Minibinder replacements against a Microbacterium testaceum phosphatase

The target was a low molecular weight phosphatase family protein from Microbacterium testaceum.

Target sequence: MLNILVVCTGNICRSPLVERLLTNHLVDIPVRVASAGTRARAGAPMTPEATHMALQNGCEPEGVARHTATLLDAGALSWADWTIAMDRSHRRQIVELQPGLMSRAFTLRELARLVEGVNDDTLLEIARRSGDASAGGRAAEMLTFAATRRGVVEPPASPEDDDVVDPYRRSGTTYERSTSQILSALPTVERLARLAVRDVARERIG

Starting binder: MLFEVLQFVQLLVWDFGLSEENVKKIKELAKKYDEEYEKGKVKVEESIIRDENGNLYFNIKIIDKKTGEEIESESFLLGKVQ

Structure prediction before any mutation:
Amino acid sequence: MLNILVVCTGNICRSPLVERLLTNHLVDIPVRVASAGTRARAGAPMTPEATHMALQNGCEPEGVARHTATLLDAGALSWADWTIAMDRSHRRQIVELQPGLMSRAFTLRELARLVEGVNDDTLLEIARRSGDASAGGRAAEMLTFAATRRGVVEPPASPEDDDVVDPYRRSGTTYERSTSQILSALPTVERLARLAVRDVARERIG
Amino acid sequence: MLFEVLQFVQLLVWDFGLSEENVKKIKELAKKYDEEYEKGKVKVEESIIRDENGNLYFNIKIIDKKTGEEIESESFLLGKVQ
């Protein structure tokens, strides 16, 4: 089982949308997705605008309606194999709670940028460095590799290019932009998750 | 060179506001050990540490590969966690 935690500020706009999208897209593999907010008000529902974006993009209505905001804490960080921030301020706050995560915490858009140019065979070889370890161990190897890509790939023109824009109390156009940034980067998380849980032992039987 | 293999510095600038003066100090430390690093005699370790008062530090350590002993280290205050 691979545990993915998505982090934003309020846990009502960005991170619950990513949680719902990943849950929908990864239903066929052993992944659990949760989300939390660095300043969440516990129990708050998704905003109407974020709800609309989720439903428009195929998320299950009951899952969207059941979402309640959760405050980020050390327990959530310990539960996660992967911690994905929506922007740099969330990554800073993750590191402030658990400094050991600095080497393995990424914004969503940064992670996509760092591994976009890496083929599946390379990523699978990296994951296999954990040997027969759990999905979490393979996932940890993949994120350690992604961190080394910071010295190889061209940095973004500005640091906010790795952020998902905060749509809270903004226009429908900002919500659409935020969602577009998520949808553009999300396939990388899905690709990495599928490779991390891939059963290498089945290939030997064939 | 040693500075080029450091993973955290750019993120520390962008996320924590690491000063240009502190970046310069890190570059000077890395340059001091470039020859030993190229010869495989030292390695570098980077870490983020929180003390009991909530102060957050970036630590960089130069370690002798043969003995495992720390040769030199520097700490840079990143801020205070409340």

All structures and binding effects here are model predictions, and experiments might show something different.

Candidate 1. Glutamine went in place of Leu11, a first-helix binder residue that packed against the target's Arg91, Met102 and Arg150. The replacement was disfavored by the calculation. Gln11 hydrogen-bonded to the Met102 backbone but lost Arg150, and the bond probably did not repay burying a polar amide. The starting binder remained the working design.

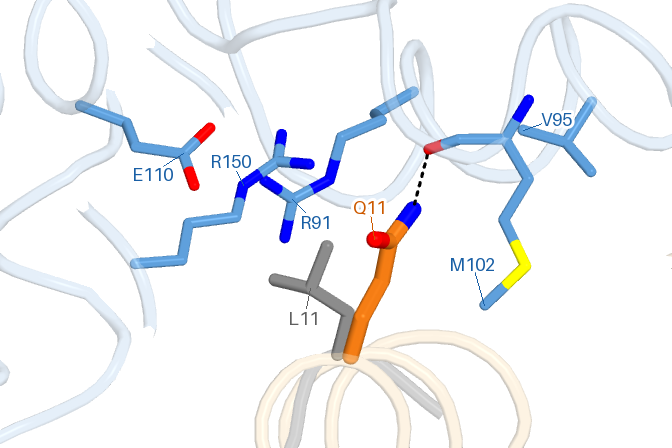
Glutamine in place of Leu11 near Arg91, Met102 and Arg150, with the old side chain gray, the new one orange and target residues blue. Only one of the repeated predictions is pictured each time, with dashes for its possible hydrogen bonds; the text follows the consensus of the predictions, so the two can differ.

Candidate 2. On the binder's first strand, histidine in place of Arg50 altered a residue that hydrogen-bonded to the backbone of target Glu96. This ranked lower and was dropped. His50 rested on target Pro99 without that bond, perhaps for lack of reach, and binder Val81 lost its contact with Glu96.

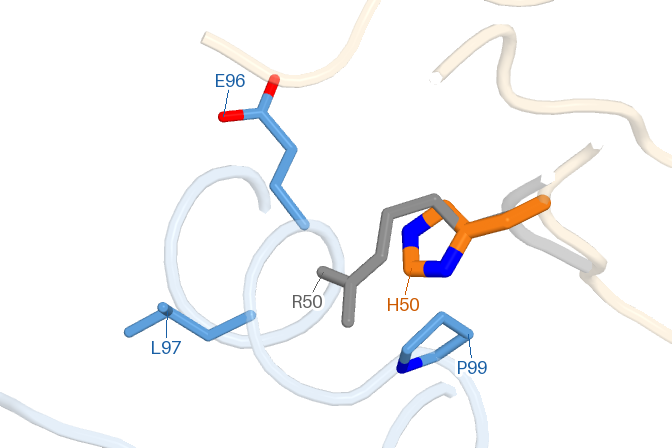
Histidine in place of Arg50, with target Glu96, Leu97 and Pro99.

Candidate 3. Leucine was put in place of Gln7, a binder loop residue that only grazed the target's Ala147, Thr148 and Arg150. The modelled interface improved, and this became the working design. Leu7 settled against Thr148, suggesting that a nonpolar side chain could cover the threonine's methyl group more profitably than an amide could.

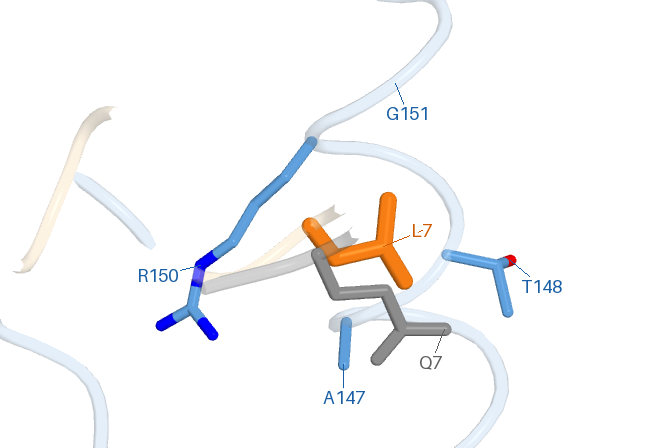
Leucine in place of Gln7, with target Ala147, Thr148 and Arg150.

Candidate 4. Asparagine went in place of the binder's new Leu7, which lay against target Thr148. The variant was predicted to bind worse, so leucine stayed. Asn7 merely brushed Ala147, Thr148 and Arg150, much as glutamine had, supporting the idea that this spot rewards nonpolar packing.

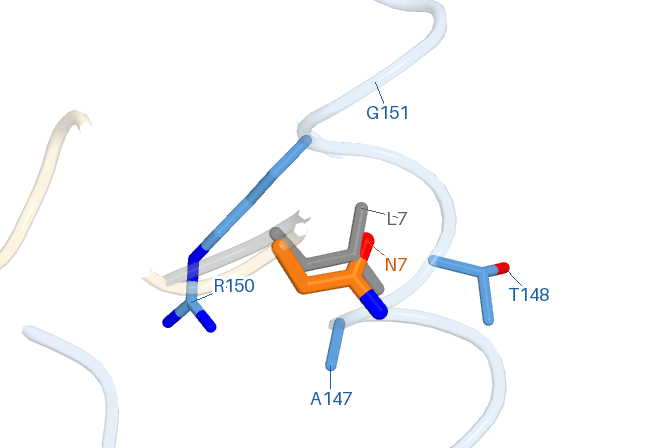
Asparagine in place of Leu7, with target Ala147, Thr148 and Arg150.

Candidate 5. Proline was tried in place of Asp15, in the binder's first helix, where the aspartate formed a salt bridge with target Arg91 and its backbone hydrogen-bonded to Arg92. This ranked far lower and was discarded. No reliable binding arrangement emerged. Proline removes the charge and can also disrupt a helix, and either could have been responsible.

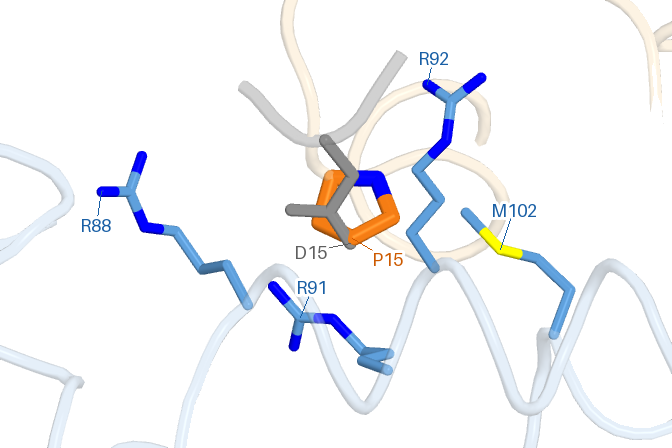
Proline in place of Asp15, overlaid on the earlier design's pose, with target Arg88, Arg91 and Arg92.

Candidate 6. Methionine in place of Ile48 changed a first-strand binder residue seated on the target's Val95, Pro99 and Met102. The modelled interface deteriorated, and isoleucine was retained. Met48 kept the same partners, but binder Leu11 and Leu12 came away from Met102, and Leu11 from Arg150. Despite new contacts elsewhere, the longer, more flexible side chain seemed to unsettle the central packing.

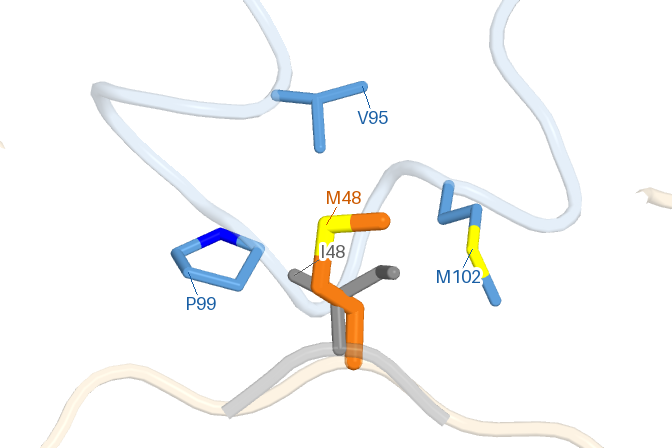
Methionine in place of Ile48, with target Val95, Pro99 and Met102.

Candidate 7. Tryptophan went in place of Phe16, which packed from the binder's first helix onto target Arg92 and Val95. The calculation disfavored it, leaving the working design unchanged. Trp16 preserved that packing and added a hydrogen bond to Glu96, so the contacts did not explain the result.

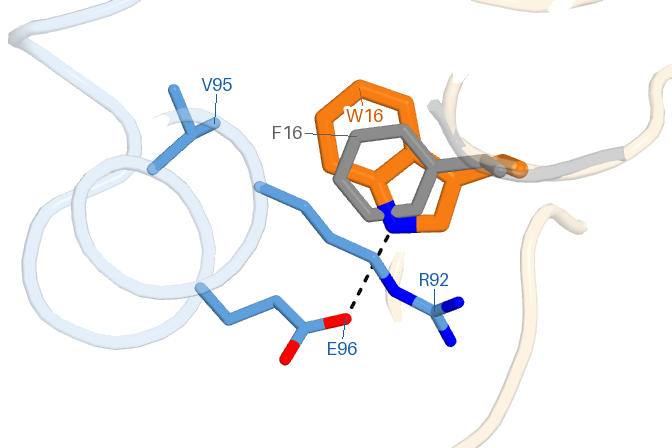
Tryptophan in place of Phe16, with target Arg92, Val95 and Glu96.

Candidate 8. On the binder's second strand, phenylalanine was put in place of Leu56, which leaned on target Glu96. The replacement was predicted to destabilize the complex and was not kept. Phe56 still touched Glu96 and found no new partner; a rigid ring may have fitted this space less comfortably than leucine.

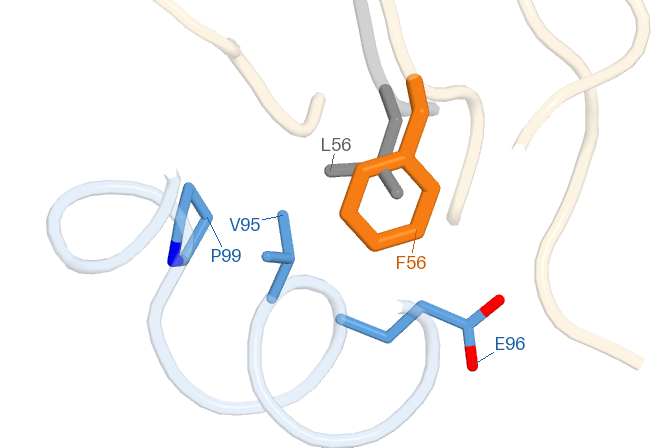
Phenylalanine in place of Leu56, with target Val95, Glu96 and Pro99.

Candidate 9. Histidine in place of Arg50 was tried with Leu7 present, where the binder's arginine both bonded to the target's Glu96 backbone and packed on Pro99. It ranked lower and was set aside. His50 kept both interactions this time, so a missing hydrogen bond could not explain both histidine results. Losing arginine's positive charge near acidic Glu96 may have mattered in each.

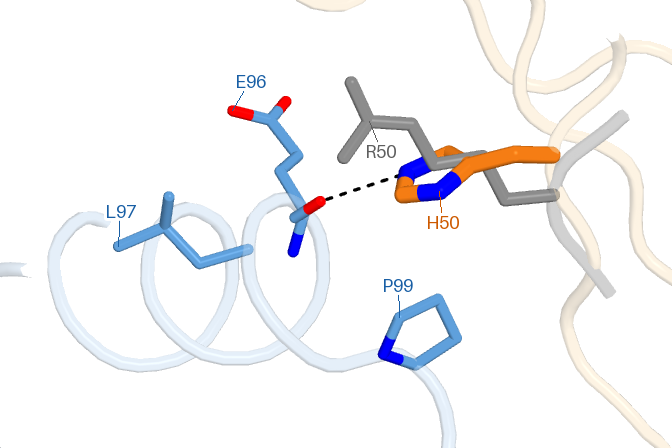
Histidine in place of Arg50, beside target Glu96, Leu97 and Pro99.

Candidate 10. Phenylalanine went in place of Ile48, the binder strand residue resting on target Val95, Pro99 and Met102. Predicted binding was far worse, and Ile48 stayed. Phe48 lost Val95, and binder Leu12 again left Met102, although Asp15 and Leu56 picked up contacts. Together with the methionine result, this suggested a site suited to a compact, branched side chain.

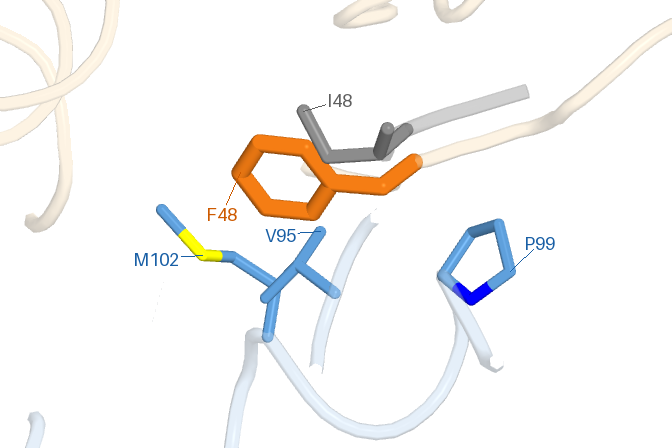
Phenylalanine in place of Ile48, with target Val95, Pro99 and Met102.

Candidate 11. In the binder's first helix, phenylalanine in place of Leu11 changed the residue lying among target Arg91, Met102 and Arg150. The calculation strongly disfavored it, and it was dropped. Phe11 held on to Arg91 alone, and neighboring Leu12 lost Met102. With glutamine too polar and phenylalanine probably too bulky, this position appeared to need both leucine's nonpolar character and its size.

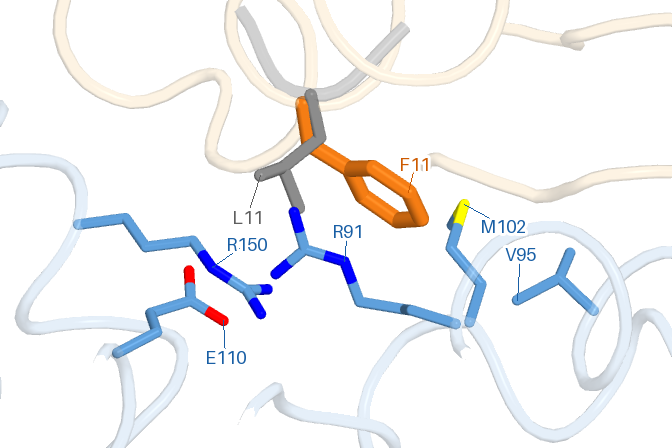
Phenylalanine in place of Leu11, with target Arg91, Met102 and Arg150.

Candidate 12. Tryptophan was put in place of Leu56, the binder's second-strand contact with target Glu96. The modelled interface deteriorated sharply, so leucine remained. Trp56 reached Pro99 as well as Glu96, but binder Arg50 lost its hydrogen bond to Glu96 and Val81 its packing there. The large ring probably crowded these neighbors, consistent with the smaller penalty for phenylalanine.

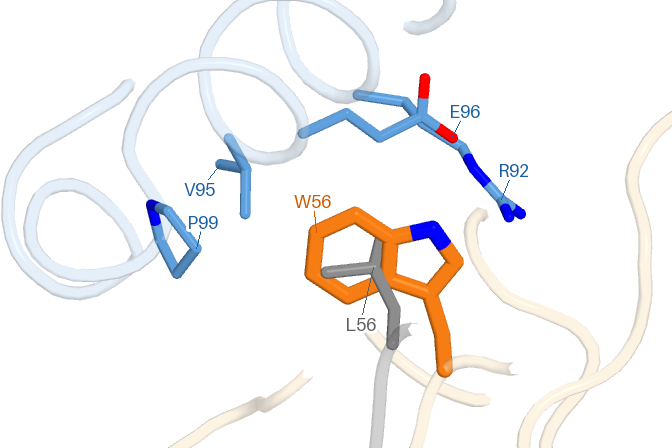
Tryptophan in place of Leu56, with target Val95, Glu96 and Pro99.

Candidate 13. Histidine went in place of Phe8, a first-helix binder residue touching the target's Met102 and Ser103. This was predicted to bind worse and was not carried forward. His8 kept only Met102, and binder Leu11 lost its own contact with that residue. A polar ring was probably a poorer partner for the methionine.

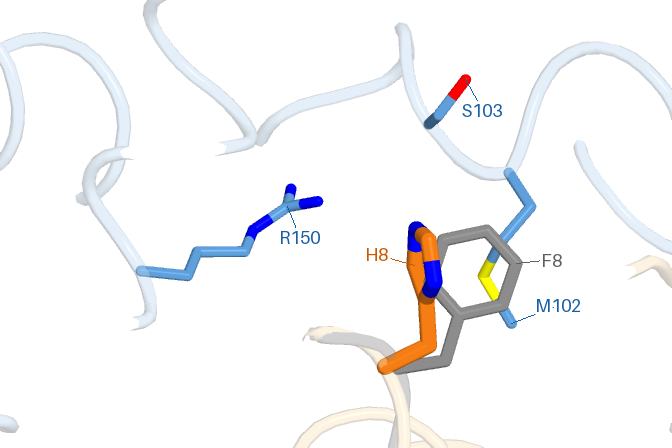
Histidine in place of Phe8, with target Met102, Ser103 and Arg150.

Candidate 14. Methionine went in place of the same binder residue, Phe8, which lay against target Met102 and Ser103. The replacement was predicted to stabilize the complex and joined Leu7 in the working design. Met8 also touched only Met102, so losing Ser103 was unlikely to have been histidine's main problem. A flexible, nonpolar chain may have fitted Met102 better than either ring.

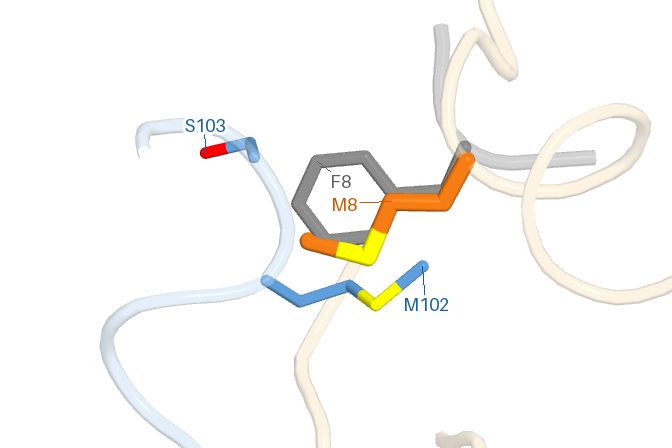
Methionine in place of Phe8, with target Met102 and Ser103.

Candidate 15. Tryptophan in place of Phe16 was tried with Met8 present, where the binder's phenylalanine touched target Met102 as well as Arg92 and Val95. The variant ranked lower, and Phe16 stayed. Trp16 kept those partners and again bonded to Glu96, while binder Leu12 lost Met102. In both tryptophan candidates, accommodating the larger ring may have cost more than the bond returned.

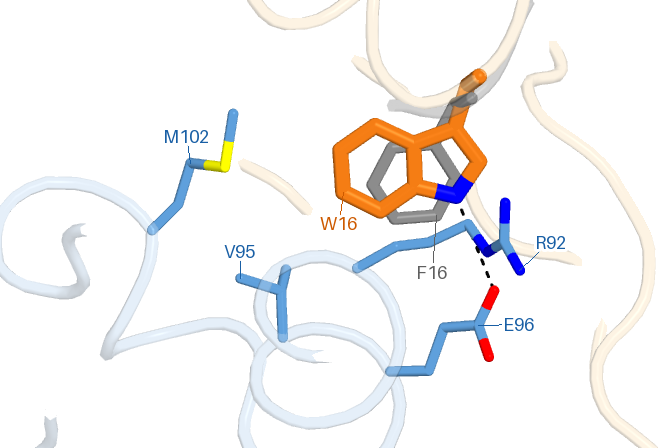
Tryptophan in place of Phe16, with target Arg92, Val95, Glu96 and Met102.

Candidate 16. Asparagine was put in place of Leu7, the binder's loop contact with target Thr148, now alongside Met8. It was predicted to destabilize the complex greatly and was discarded. Asn7 packed on Ala147 and Thr148, and binder Leu11 regained Arg91, but Leu12 lost Met102. Even when in contact, an amide seemed a poor match for this patch.

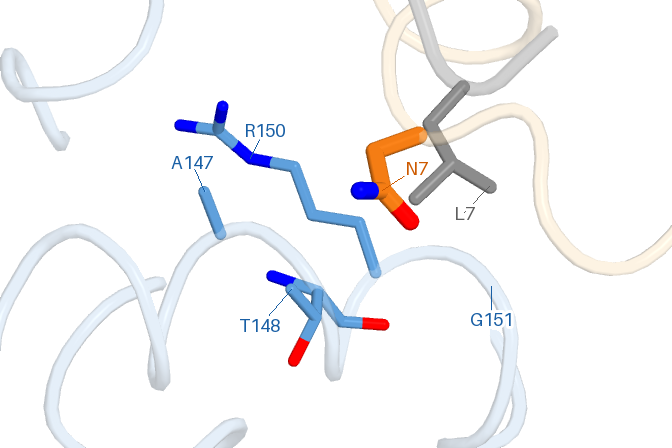
Asparagine in place of Leu7, beside target Ala147, Thr148 and Arg150.

Candidate 17. Asparagine went in place of Gly54, a second-strand binder residue with no lasting target contact. The ranking was essentially unchanged, and the working design kept glycine. Asn54 made no persistent contact either, which probably explained the indifference.

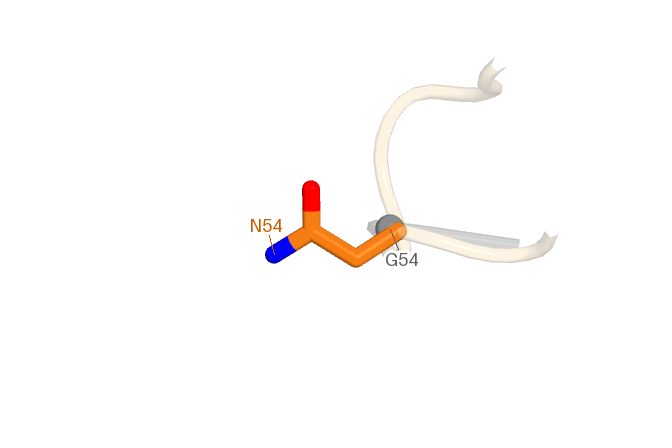
Asparagine in place of Gly54, with no target residue near enough to be drawn.

Candidate 18. Methionine went in place of Glu4, a binder loop residue that did not consistently touch the target. This ranked far lower and was not kept. Met4 also lacked a lasting partner, so the contacts offered no explanation. Losing a negative charge near an arginine-rich target surface was one untested possibility.

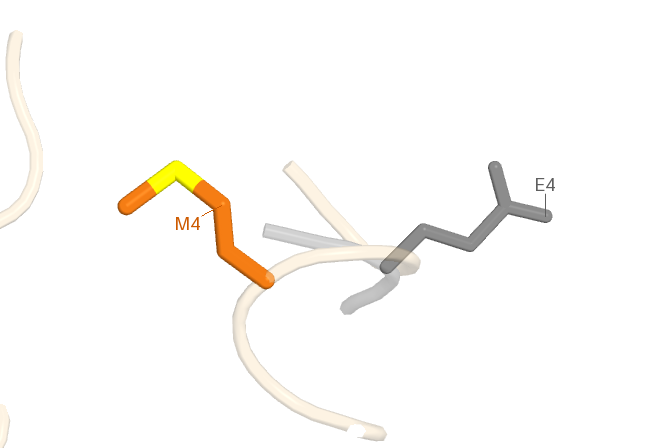
Methionine in place of Glu4, with the old binder overlaid on the new pose and no target residue near enough to be drawn.

The best design overall was candidate 14, with leucine in place of Gln7 and methionine in place of Phe8. It ranked far higher than the starting binder, and its interface was predicted with confidence.

Final binder: MLFEVLLMVQLLVWDFGLSEENVKKIKELAKKYDEEYEKGKVKVEESIIRDENGNLYFNIKIIDKKTGEEIESESFLLGKVQ

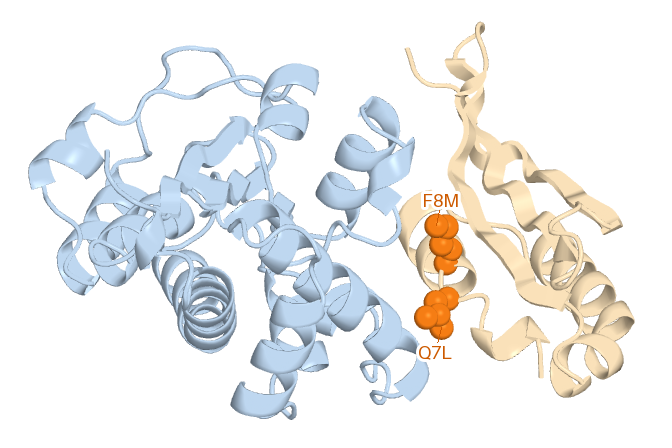
The whole final complex, with the target pale blue, the binder pale orange and the side chains that differ from the start as orange spheres.

The predictions favored a closely fitted nonpolar cluster around the target's Met102, Val95 and Pro99. The binder supplied it with flexible methionine at position 8, leucines at 11 and 12, phenylalanine at 16 and compact isoleucine at 48, with another leucine at 7 covering target Thr148. Around this cluster, the favored arrangement paired acidic Asp15 with target Arg91 and placed Arg50 and Leu56 at target Glu96. Binder Trp14, on target Pro156 and Pro159, and Val81, on Glu96, also formed part of the interface but, like Leu12, were never varied.

The calculation disfavored polar side chains at binder positions 7, 8 and 11, larger aromatic ones at 11, 16, 48 and 56, methionine at 48, histidine at 50 and proline at 15. Glu4 was best kept despite having no lasting contact. An added hydrogen bond did not by itself improve predicted binding, and many lower-ranked candidates loosened the packing of Leu11 or Leu12 on target Met102.